# Fitting a minibinder to endoribonuclease YbeY

How can a small helical protein grip a surface where greasy side chains lie among charged ones that are costly to strip of water? This site on endoribonuclease YbeY from Clostridioides difficile poses that problem across a helix, several strands and an acidic loop.

Target sequence: MDLILDDRQDKLEVSEELIEKIKDIIIECLDYEGYDDNYEVSLSFVDNKEIHELNREYRGVDRVTDVLSFPLLSDDFEDVELEEESLGDIVVSLERALEQSIEYNHSFEREVCFLICHSMFHLLGYDHDTDENTKEMREKEEHILNKLNITRE

Starting binder, 67 residues: MSKEEIKKLWYRIGGKIYRARRMYRRLDELLEGKGSPEEREALREYYAALIARLKAIAEKYRALLEQ

The two are predicted to dock like this:
Amino acid sequence: MDLILDDRQDKLEVSEELIEKIKDIIIECLDYEGYDDNYEVSLSFVDNKEIHELNREYRGVDRVTDVLSFPLLSDDFEDVELEEESLGDIVVSLERALEQSIEYNHSFEREVCFLICHSMFHLLGYDHDTDENTKEMREKEEHILNKLNITRE
Amino acid sequence: MSKEEIKKLWYRIGGKIYRARRMYRRLDELLEGKGSPEEREALREYYAALIARLKAIAEKYRALLEQ
């Protein structure tokens, strides 16, 4: 597994420990779903201003969001020409993650881990377009986070 | 095609644009001091052309959504 990390914000520090947890989450999501670990994942940390601009440009939604996910595996395998397959891109607003951690009474690090886990299942093709799909996704997310001792409480 | 289907295609194209822009930025970093001048220019032209084509496609879908 290859993590391409691009920290484009200056509001919050990201510890080496948190980065290692993020890598563990990515590997565990791939393993849980039966994928090998020969994938590239791109992760960008941004602030509220940048993710607002991205959400407007790429989703047509003129407001801040916590995360944007750009899956690539939804394409046919005929379009994959890289030496390693790219799973897609995750963009997280660390500023929004902090705001949400306060609102939900969680640590900042735990909120970031949840957003990464959530985004990984989107990159793997899961969607919460129905109540059944939303429940399935939440169960998978809870399984991963509990296994890595990153609990909601 | 329904508007829901057009929106999903627009979303997919957006993802391809985002990735192509990221690769273009990485080329500047990866090509520093490496490869021939011709190889570096060809890769830049490839991604620039790819981004332009994808943006043209995205605009077509966006225009359909506004109908």

All structures and binding outcomes here are computed predictions, not measurements. Each mutant is built from and compared with the template, the best design so far, and every substitution is in the binder.

## K to V at position 16, Y to E at position 18

In the binder's first helix, K16 has no steady partner, while Y18 hydrogen-bonds to target S44 and nestles among L54, Y58, F70, D89 and V91. What impact do these substitutions have on binding strength?

Predicted strength falls sharply, and the template stays. The mutant cannot be placed reliably on the target. A glutamate among hydrophobic residues and beside an aspartate is the likely problem, though the valine may contribute.

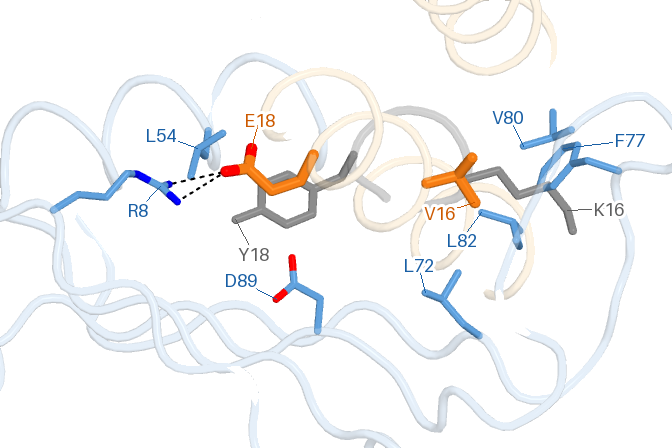
Y to E at position 18 and K to V at position 16, with old side chains gray, new ones orange and target residues, including L54, F77 and D89, blue. Each close-up shows one of several predicted models, with close polar atoms joined by dashes; the discussion ignores those that don't recur across predictions.

## R to K at position 21

Binder R21 forms a salt bridge with target E57 and a hydrogen bond with Y58. Should lysine be avoided here?

Not necessarily; it is predicted to be neutral, and the template is unchanged. Lysine keeps the salt bridge but loses the hydrogen bond, suggesting that the latter is dispensable in this setting.

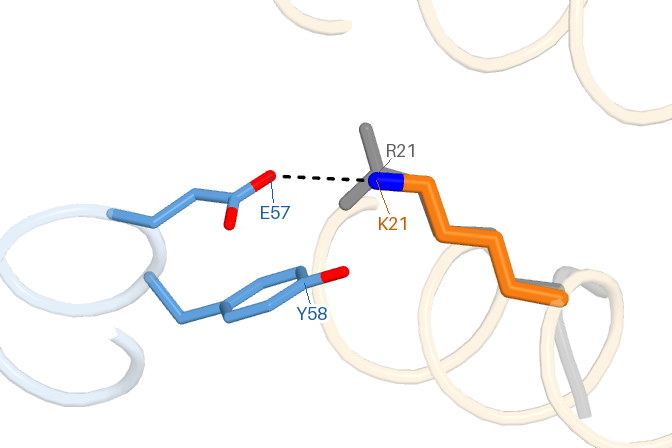
R to K at position 21, with target E57 and Y58.

## R to Y at position 22, R to K at position 25, R to N at position 26

Binder R22 hydrogen-bonds to target S42 and pairs with D89. Binder R25 sits near the target's similarly charged R8, and R26 grazes target I4. Does replacing these arginines weaken binding?

Yes, in the prediction it does, so the mutant is dropped. Y22 rests against target D6, while K25 and N26 find no lasting partner. Polar contacts may have been lost with too little in return, but no single substitution can be blamed.

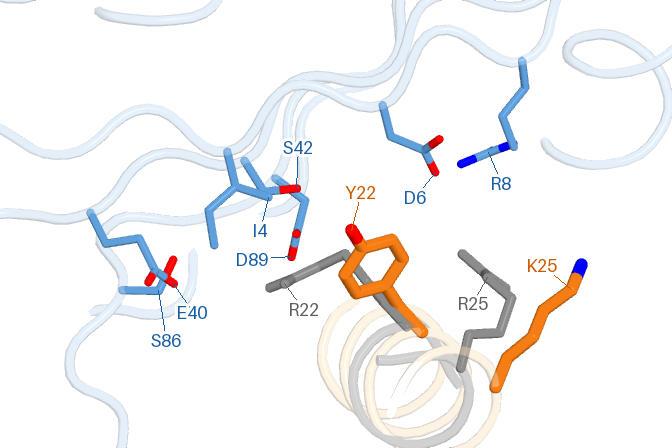
R to Y at position 22 and R to K at position 25, with target D6, R8, S42 and D89.

## R to H at position 19

Binder R19 leans on target L72. With histidine here, does the binder become less sticky?

No, it is predicted to become stickier, and this mutant is the new template. H19 keeps target L72, adds contact with L82 and D89, and hydrogen-bonds to D89. The compact ring probably suits a spot that offers both leucines to lie against and a carboxylate to bond with.

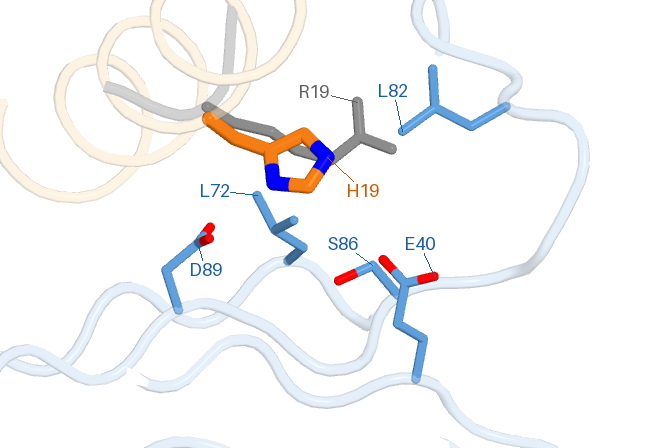
R to H at position 19, with target L72, L82 and D89.

## Y to F at position 18, R to K at position 21

Binder Y18 now sits among target L54, Y58, F70, D89 and V91 without its bond to S44. Binder R21 still holds target E57 and Y58. Is the binder improved by these conservative substitutions?

It appears not; modelled binding worsens, and the template stands. F18 keeps the same neighbours, while K21 retains the salt bridge but loses the bond to target Y58. Since that lysine was neutral earlier, the contacts do not clearly explain the decline.

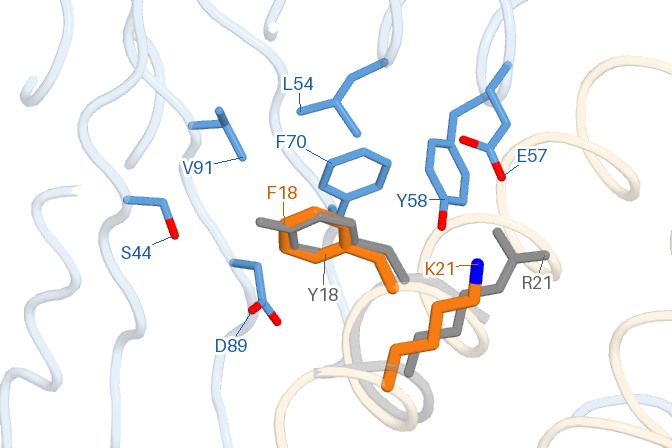
Y to F at position 18 and R to K at position 21, with target E57, Y58 and F70.

## R to Y at position 12, K to N at position 16

Binder R12 forms a salt bridge with target D76, and K16 lies against target D75 and F77. How does this pair of substitutions affect binding strength?

Computed strength drops steeply, so neither is kept. No dependable bound arrangement emerges. Removing two positive charges beside the acidic loop is a plausible cause, although their effects cannot be separated.

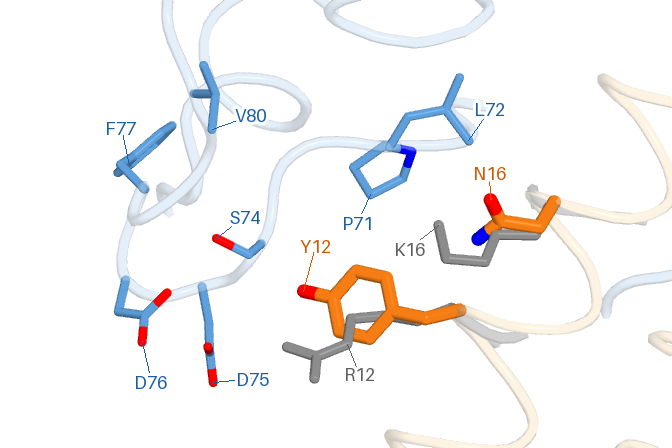
R to Y at position 12 and K to N at position 16, with target D75, D76 and F77.

## L to S at position 9, I to Y at position 17

Binder L9 touches target F77, and I17 touches target Y58. Should these substitutions be avoided?

Not necessarily; together they look neutral in the prediction, and the template stays. S9 and Y17 keep the same partners, which suggests some freedom in side-chain size and polarity at both positions.

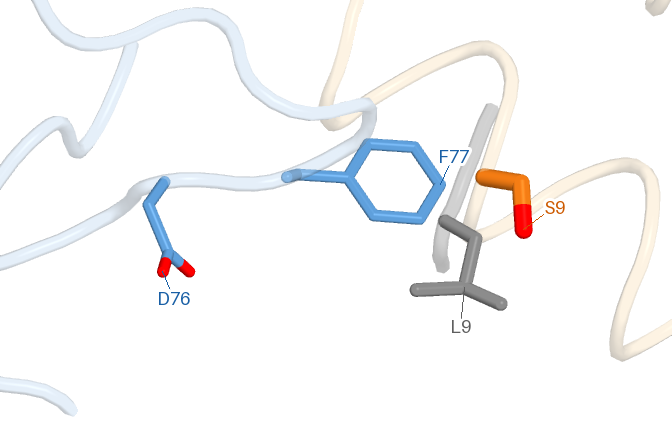
L to S at position 9, with target D76 and F77.

## Y to W at position 18, H to R at position 19

Binder Y18 occupies the hydrophobic patch around target F70, while H19 contacts target L72 and L82 and bonds to D89. Do larger side chains here weaken binding?

Yes, they are predicted to, and the mutant is set aside. W18 adds contact with target S44. R19 pairs with target D89 and bonds to the F70 backbone, but loses L82. The binder also shifts on the target, perhaps to accommodate the bulk, though giving up the favorable histidine could itself explain the loss.

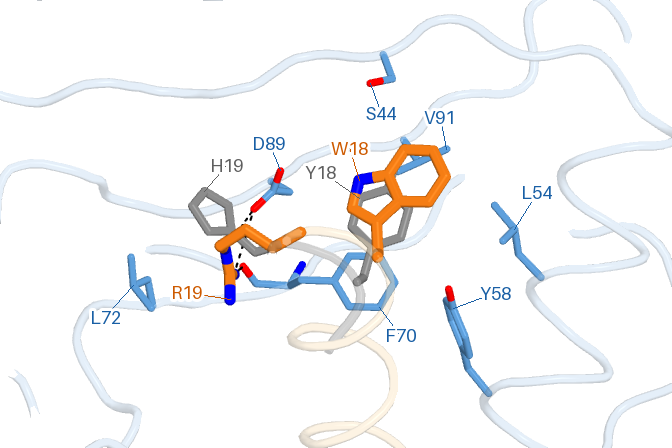
Y to W at position 18 and H to R at position 19, with target S44, F70, L72 and D89.

## K to Y at position 7, R to L at position 22

Binder K7 has no steady contact. Binder R22 pairs with target D6 and D89 and bonds to S42, but lies near the positive R8. Is this mutant less sticky toward the target?

No, it is computed to be stickier and becomes the template. Y7 lies against target R59 and hydrogen-bonds to its backbone, while L22 only brushes target D6, S42 and D89. Binder Y11 also gains contacts with target S69 and F70. The new tyrosine contact, relief of charge repulsion, or both may outweigh the lost salt bridges.

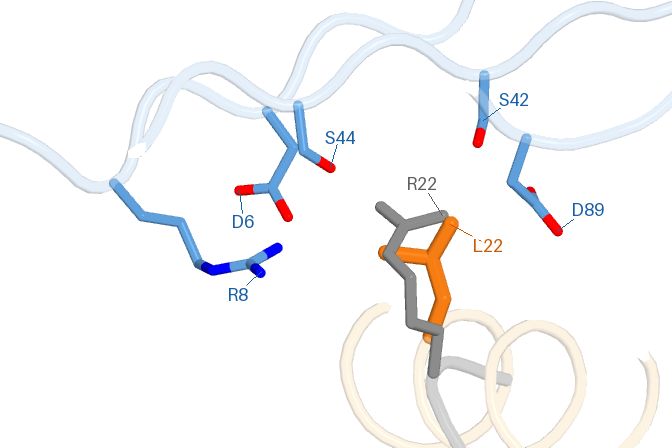
R to L at position 22, with target D6, R8, S42 and D89.

## Y to S at position 7

Binder Y7 rests on target R59 and bonds to its backbone. Is the binder improved by serine here?

It appears not; predicted binding worsens, so tyrosine stays. S7 makes no lasting contact. Serine also carries a hydroxyl, so tyrosine's reach and broad ring probably account for the difference.

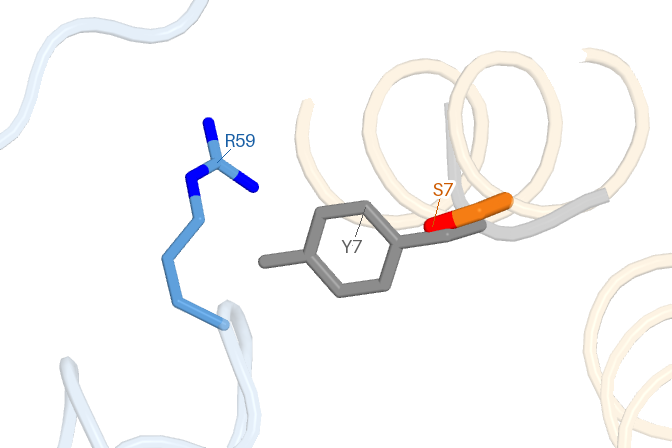
Y to S at position 7, with target R59.

## W to E at position 10, K to Y at position 16

Binder W10 covers target Y58 and R59, while K16 pairs with target D75 and touches F77. What do these substitutions do to binding strength?

Modelled strength decreases, and the template holds. E10 finds no steady partner, and binder Y7 loses its hydrogen bond. Y16 gives up the salt bridge but spreads over target L72, F77, V80 and L82 and bonds to the S74 backbone. The extra packing apparently cannot make up for losing the tryptophan, the positive charge or both.

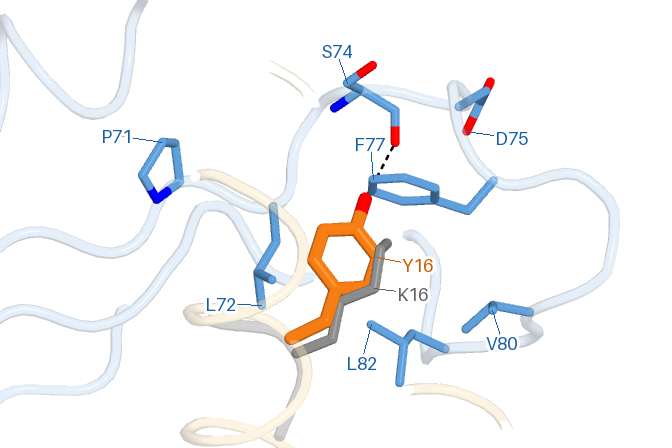
K to Y at position 16, with target S74, D75, F77 and L82.

## G to W at position 14, H to K at position 19

Binder G14 just skims target Y58, and H19 touches target L72 and bonds to D89. Should this combination be avoided?

Yes, predicted binding drops heavily, and the mutant is discarded. Its position on the target is too uncertain to assign contacts. Tryptophan may not fit where glycine allows a close approach, and losing the histidine may add to the cost.

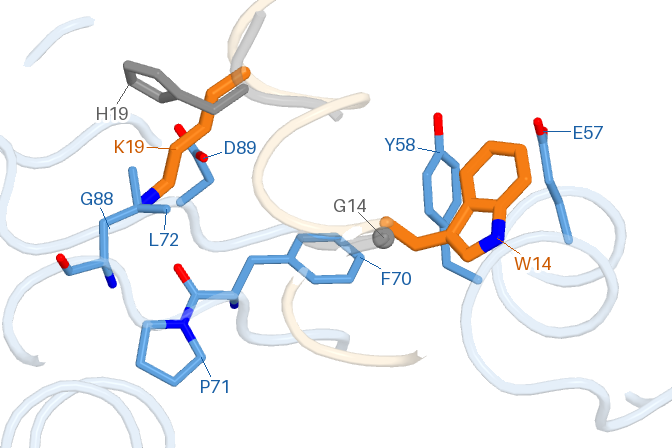
H to K at position 19 and G to W at position 14, overlaid on the template's pose, with target Y58, L72 and D89.

## Y to M at position 11, Y to F at position 18

Binder Y11 contacts target R59 and F70 and bonds to the S69 backbone. Binder Y18 sits in its hydrophobic patch, again bonded to target S44. Does replacing both tyrosines weaken binding?

No, it strengthens predicted binding, and both substitutions enter the template. M11 keeps only target R59, and F18 keeps its packing without the hydrogen bond. Binder R12 and K16 gain interactions with target D75, and I13 with target E78, so the helix may settle better against the loop. Phenylalanine also appeared in an earlier, poorer mutant and cannot be credited alone.

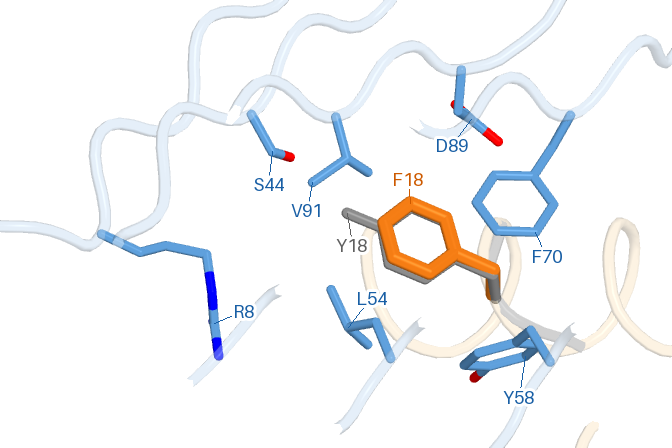
Y to F at position 18, with target S44, L54, Y58, F70 and V91.

## M to K at position 23, R to M at position 26, Y to R at position 47

Binder M23 and, in the second helix, Y47 scarcely reach target E83. Binder R26 lies on target I4 and D6 and bonds to the L5 backbone. Does the binder become less sticky with these substitutions?

No, it is expected to be stickier, and this mutant becomes the template. K23 forms salt bridges with target E40 and E83. M26 keeps the packing without the backbone bond, and R47 only grazes target E83. The new charge pairs are a plausible explanation, though their effect is not isolated.

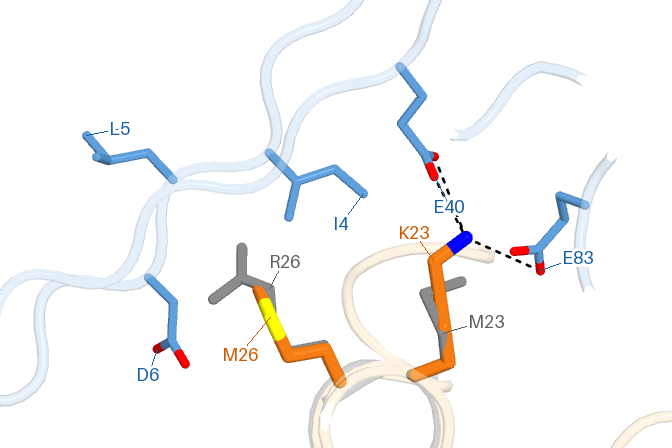
R to M at position 26 and M to K at position 23, with target I4, D6, E40 and E83.

## L to A at position 9, I to V at position 13

Binder L9 and I13 both rest on target F77. Is the binder improved by trimming them?

It appears not; computed binding hardly changes, and the template is retained. A9 and V13 still reach target F77, so the extra bulk seems unnecessary.

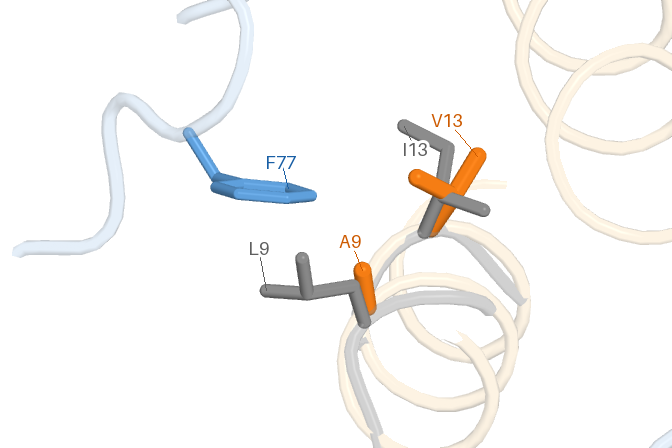
I to V at position 13 and L to A at position 9, with target F77.

## R to H at position 53

Binder R53, in the second helix, lightly brushes target E78, D79 and V80. What is the impact of histidine on binding strength?

Predicted strength is essentially unaffected, so the template stays. H53 brushes only target V80. Despite the nearby acids, the arginine probably contributes little from the fringe of the interface.

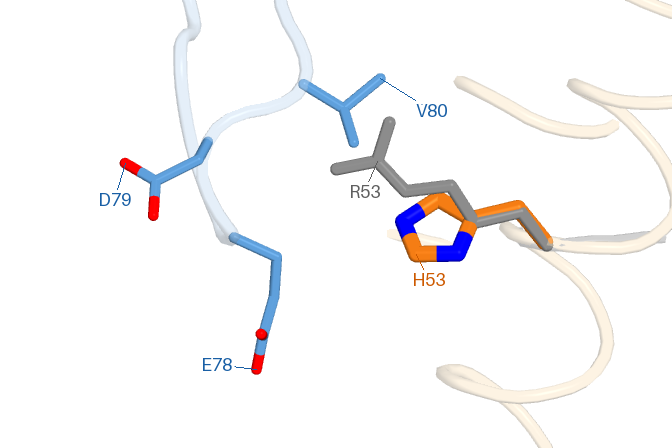
R to H at position 53, with target E78, D79 and V80.

## R to Y at position 12, R to W at position 25

Binder R12 pairs with target D75 and lies against F77. Binder R25 pairs with target D6 while touching the like-charged R8. Should these aromatic replacements be avoided?

Yes, modelled binding plunges, and both arginines stay. Y12 touches target S74 instead, W25 has no steady partner, and binder K16 loses its bonds to target D75. Both mutants with tyrosine at position 12 fare very badly, which points to the value of R12, although neither tests it alone.

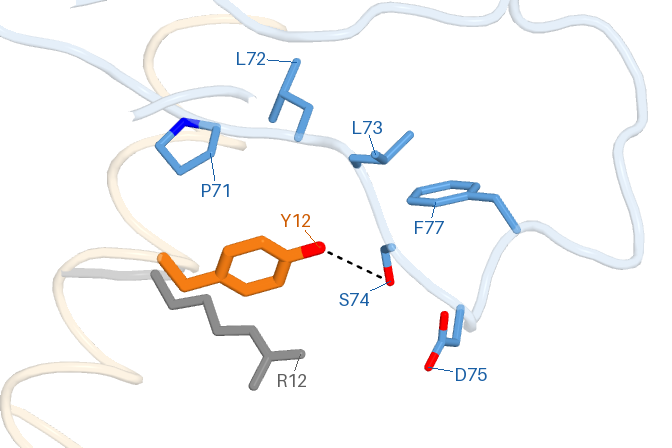
R to Y at position 12, with target S74, D75 and F77.

## R to V at position 47

Binder R47 makes only glancing contact with target E83. Does valine weaken binding?

Yes, according to the prediction, so the template keeps arginine. V47 has no stable contact, and binder L30 loses touch with target I4. The local contacts explain little; weaker long-range attraction or valine's poorer fit in a helix might be responsible.

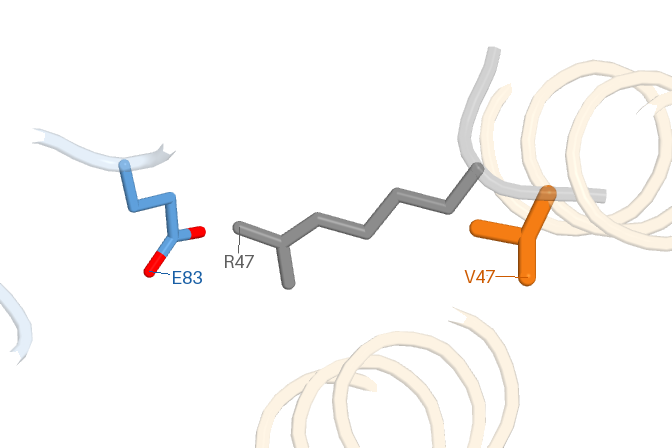
R to V at position 47, with target E83.

## What does this target want from a binder?

The best design overall is the last template, which is predicted to bind far better than the start. It carries the new residues Y7, M11, F18, H19, L22, K23, M26 and R47.

Final sequence: MSKEEIYKLWMRIGGKIFHARLKYRMLDELLEGKGSPEEREALREYRAALIARLKAIAEKYRALLEQ

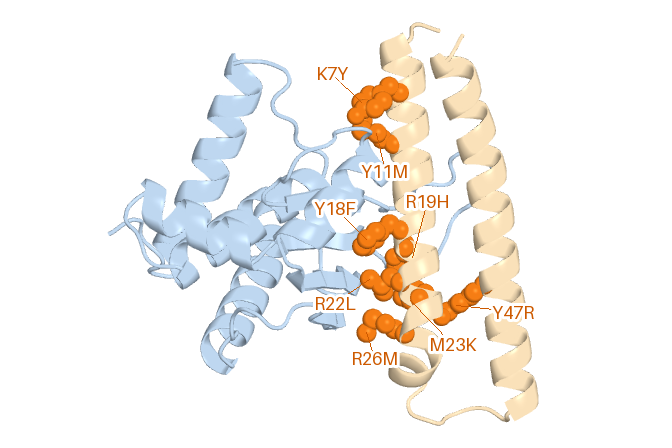
The whole final complex, with the target pale blue, the binder pale orange and side chains that differ from the start as orange spheres.

The predictions favor an interface carried mainly by the binder's first helix. At its centre, phenylalanine or tyrosine at position 18 meets target L54, Y58, F70 and V91, and histidine at position 19 combines leucine packing with a hydrogen bond to target D89. Aromatic rings at binder positions 7 and 10 lie against target R59. Single substitutions support H19 over arginine, Y7 over serine and R47 over valine; the other preferences are inferred from contacts and grouped changes.

Around this core, the predictions favor positive side chains that reach specific acids: binder R12 and K16 for target D75, R21 for target E57, and K23 for target E40 and E83. Nonpolar residues are accommodated at binder positions 22 and 26, and positions 9, 13, 17 and 53 tolerate the substitutions tried.

The predictions disfavor mutants that put an acid at position 10 or 18, place tryptophan at position 14 or 18, or remove the positive charge at position 12 or 16, facing the target's acidic loop.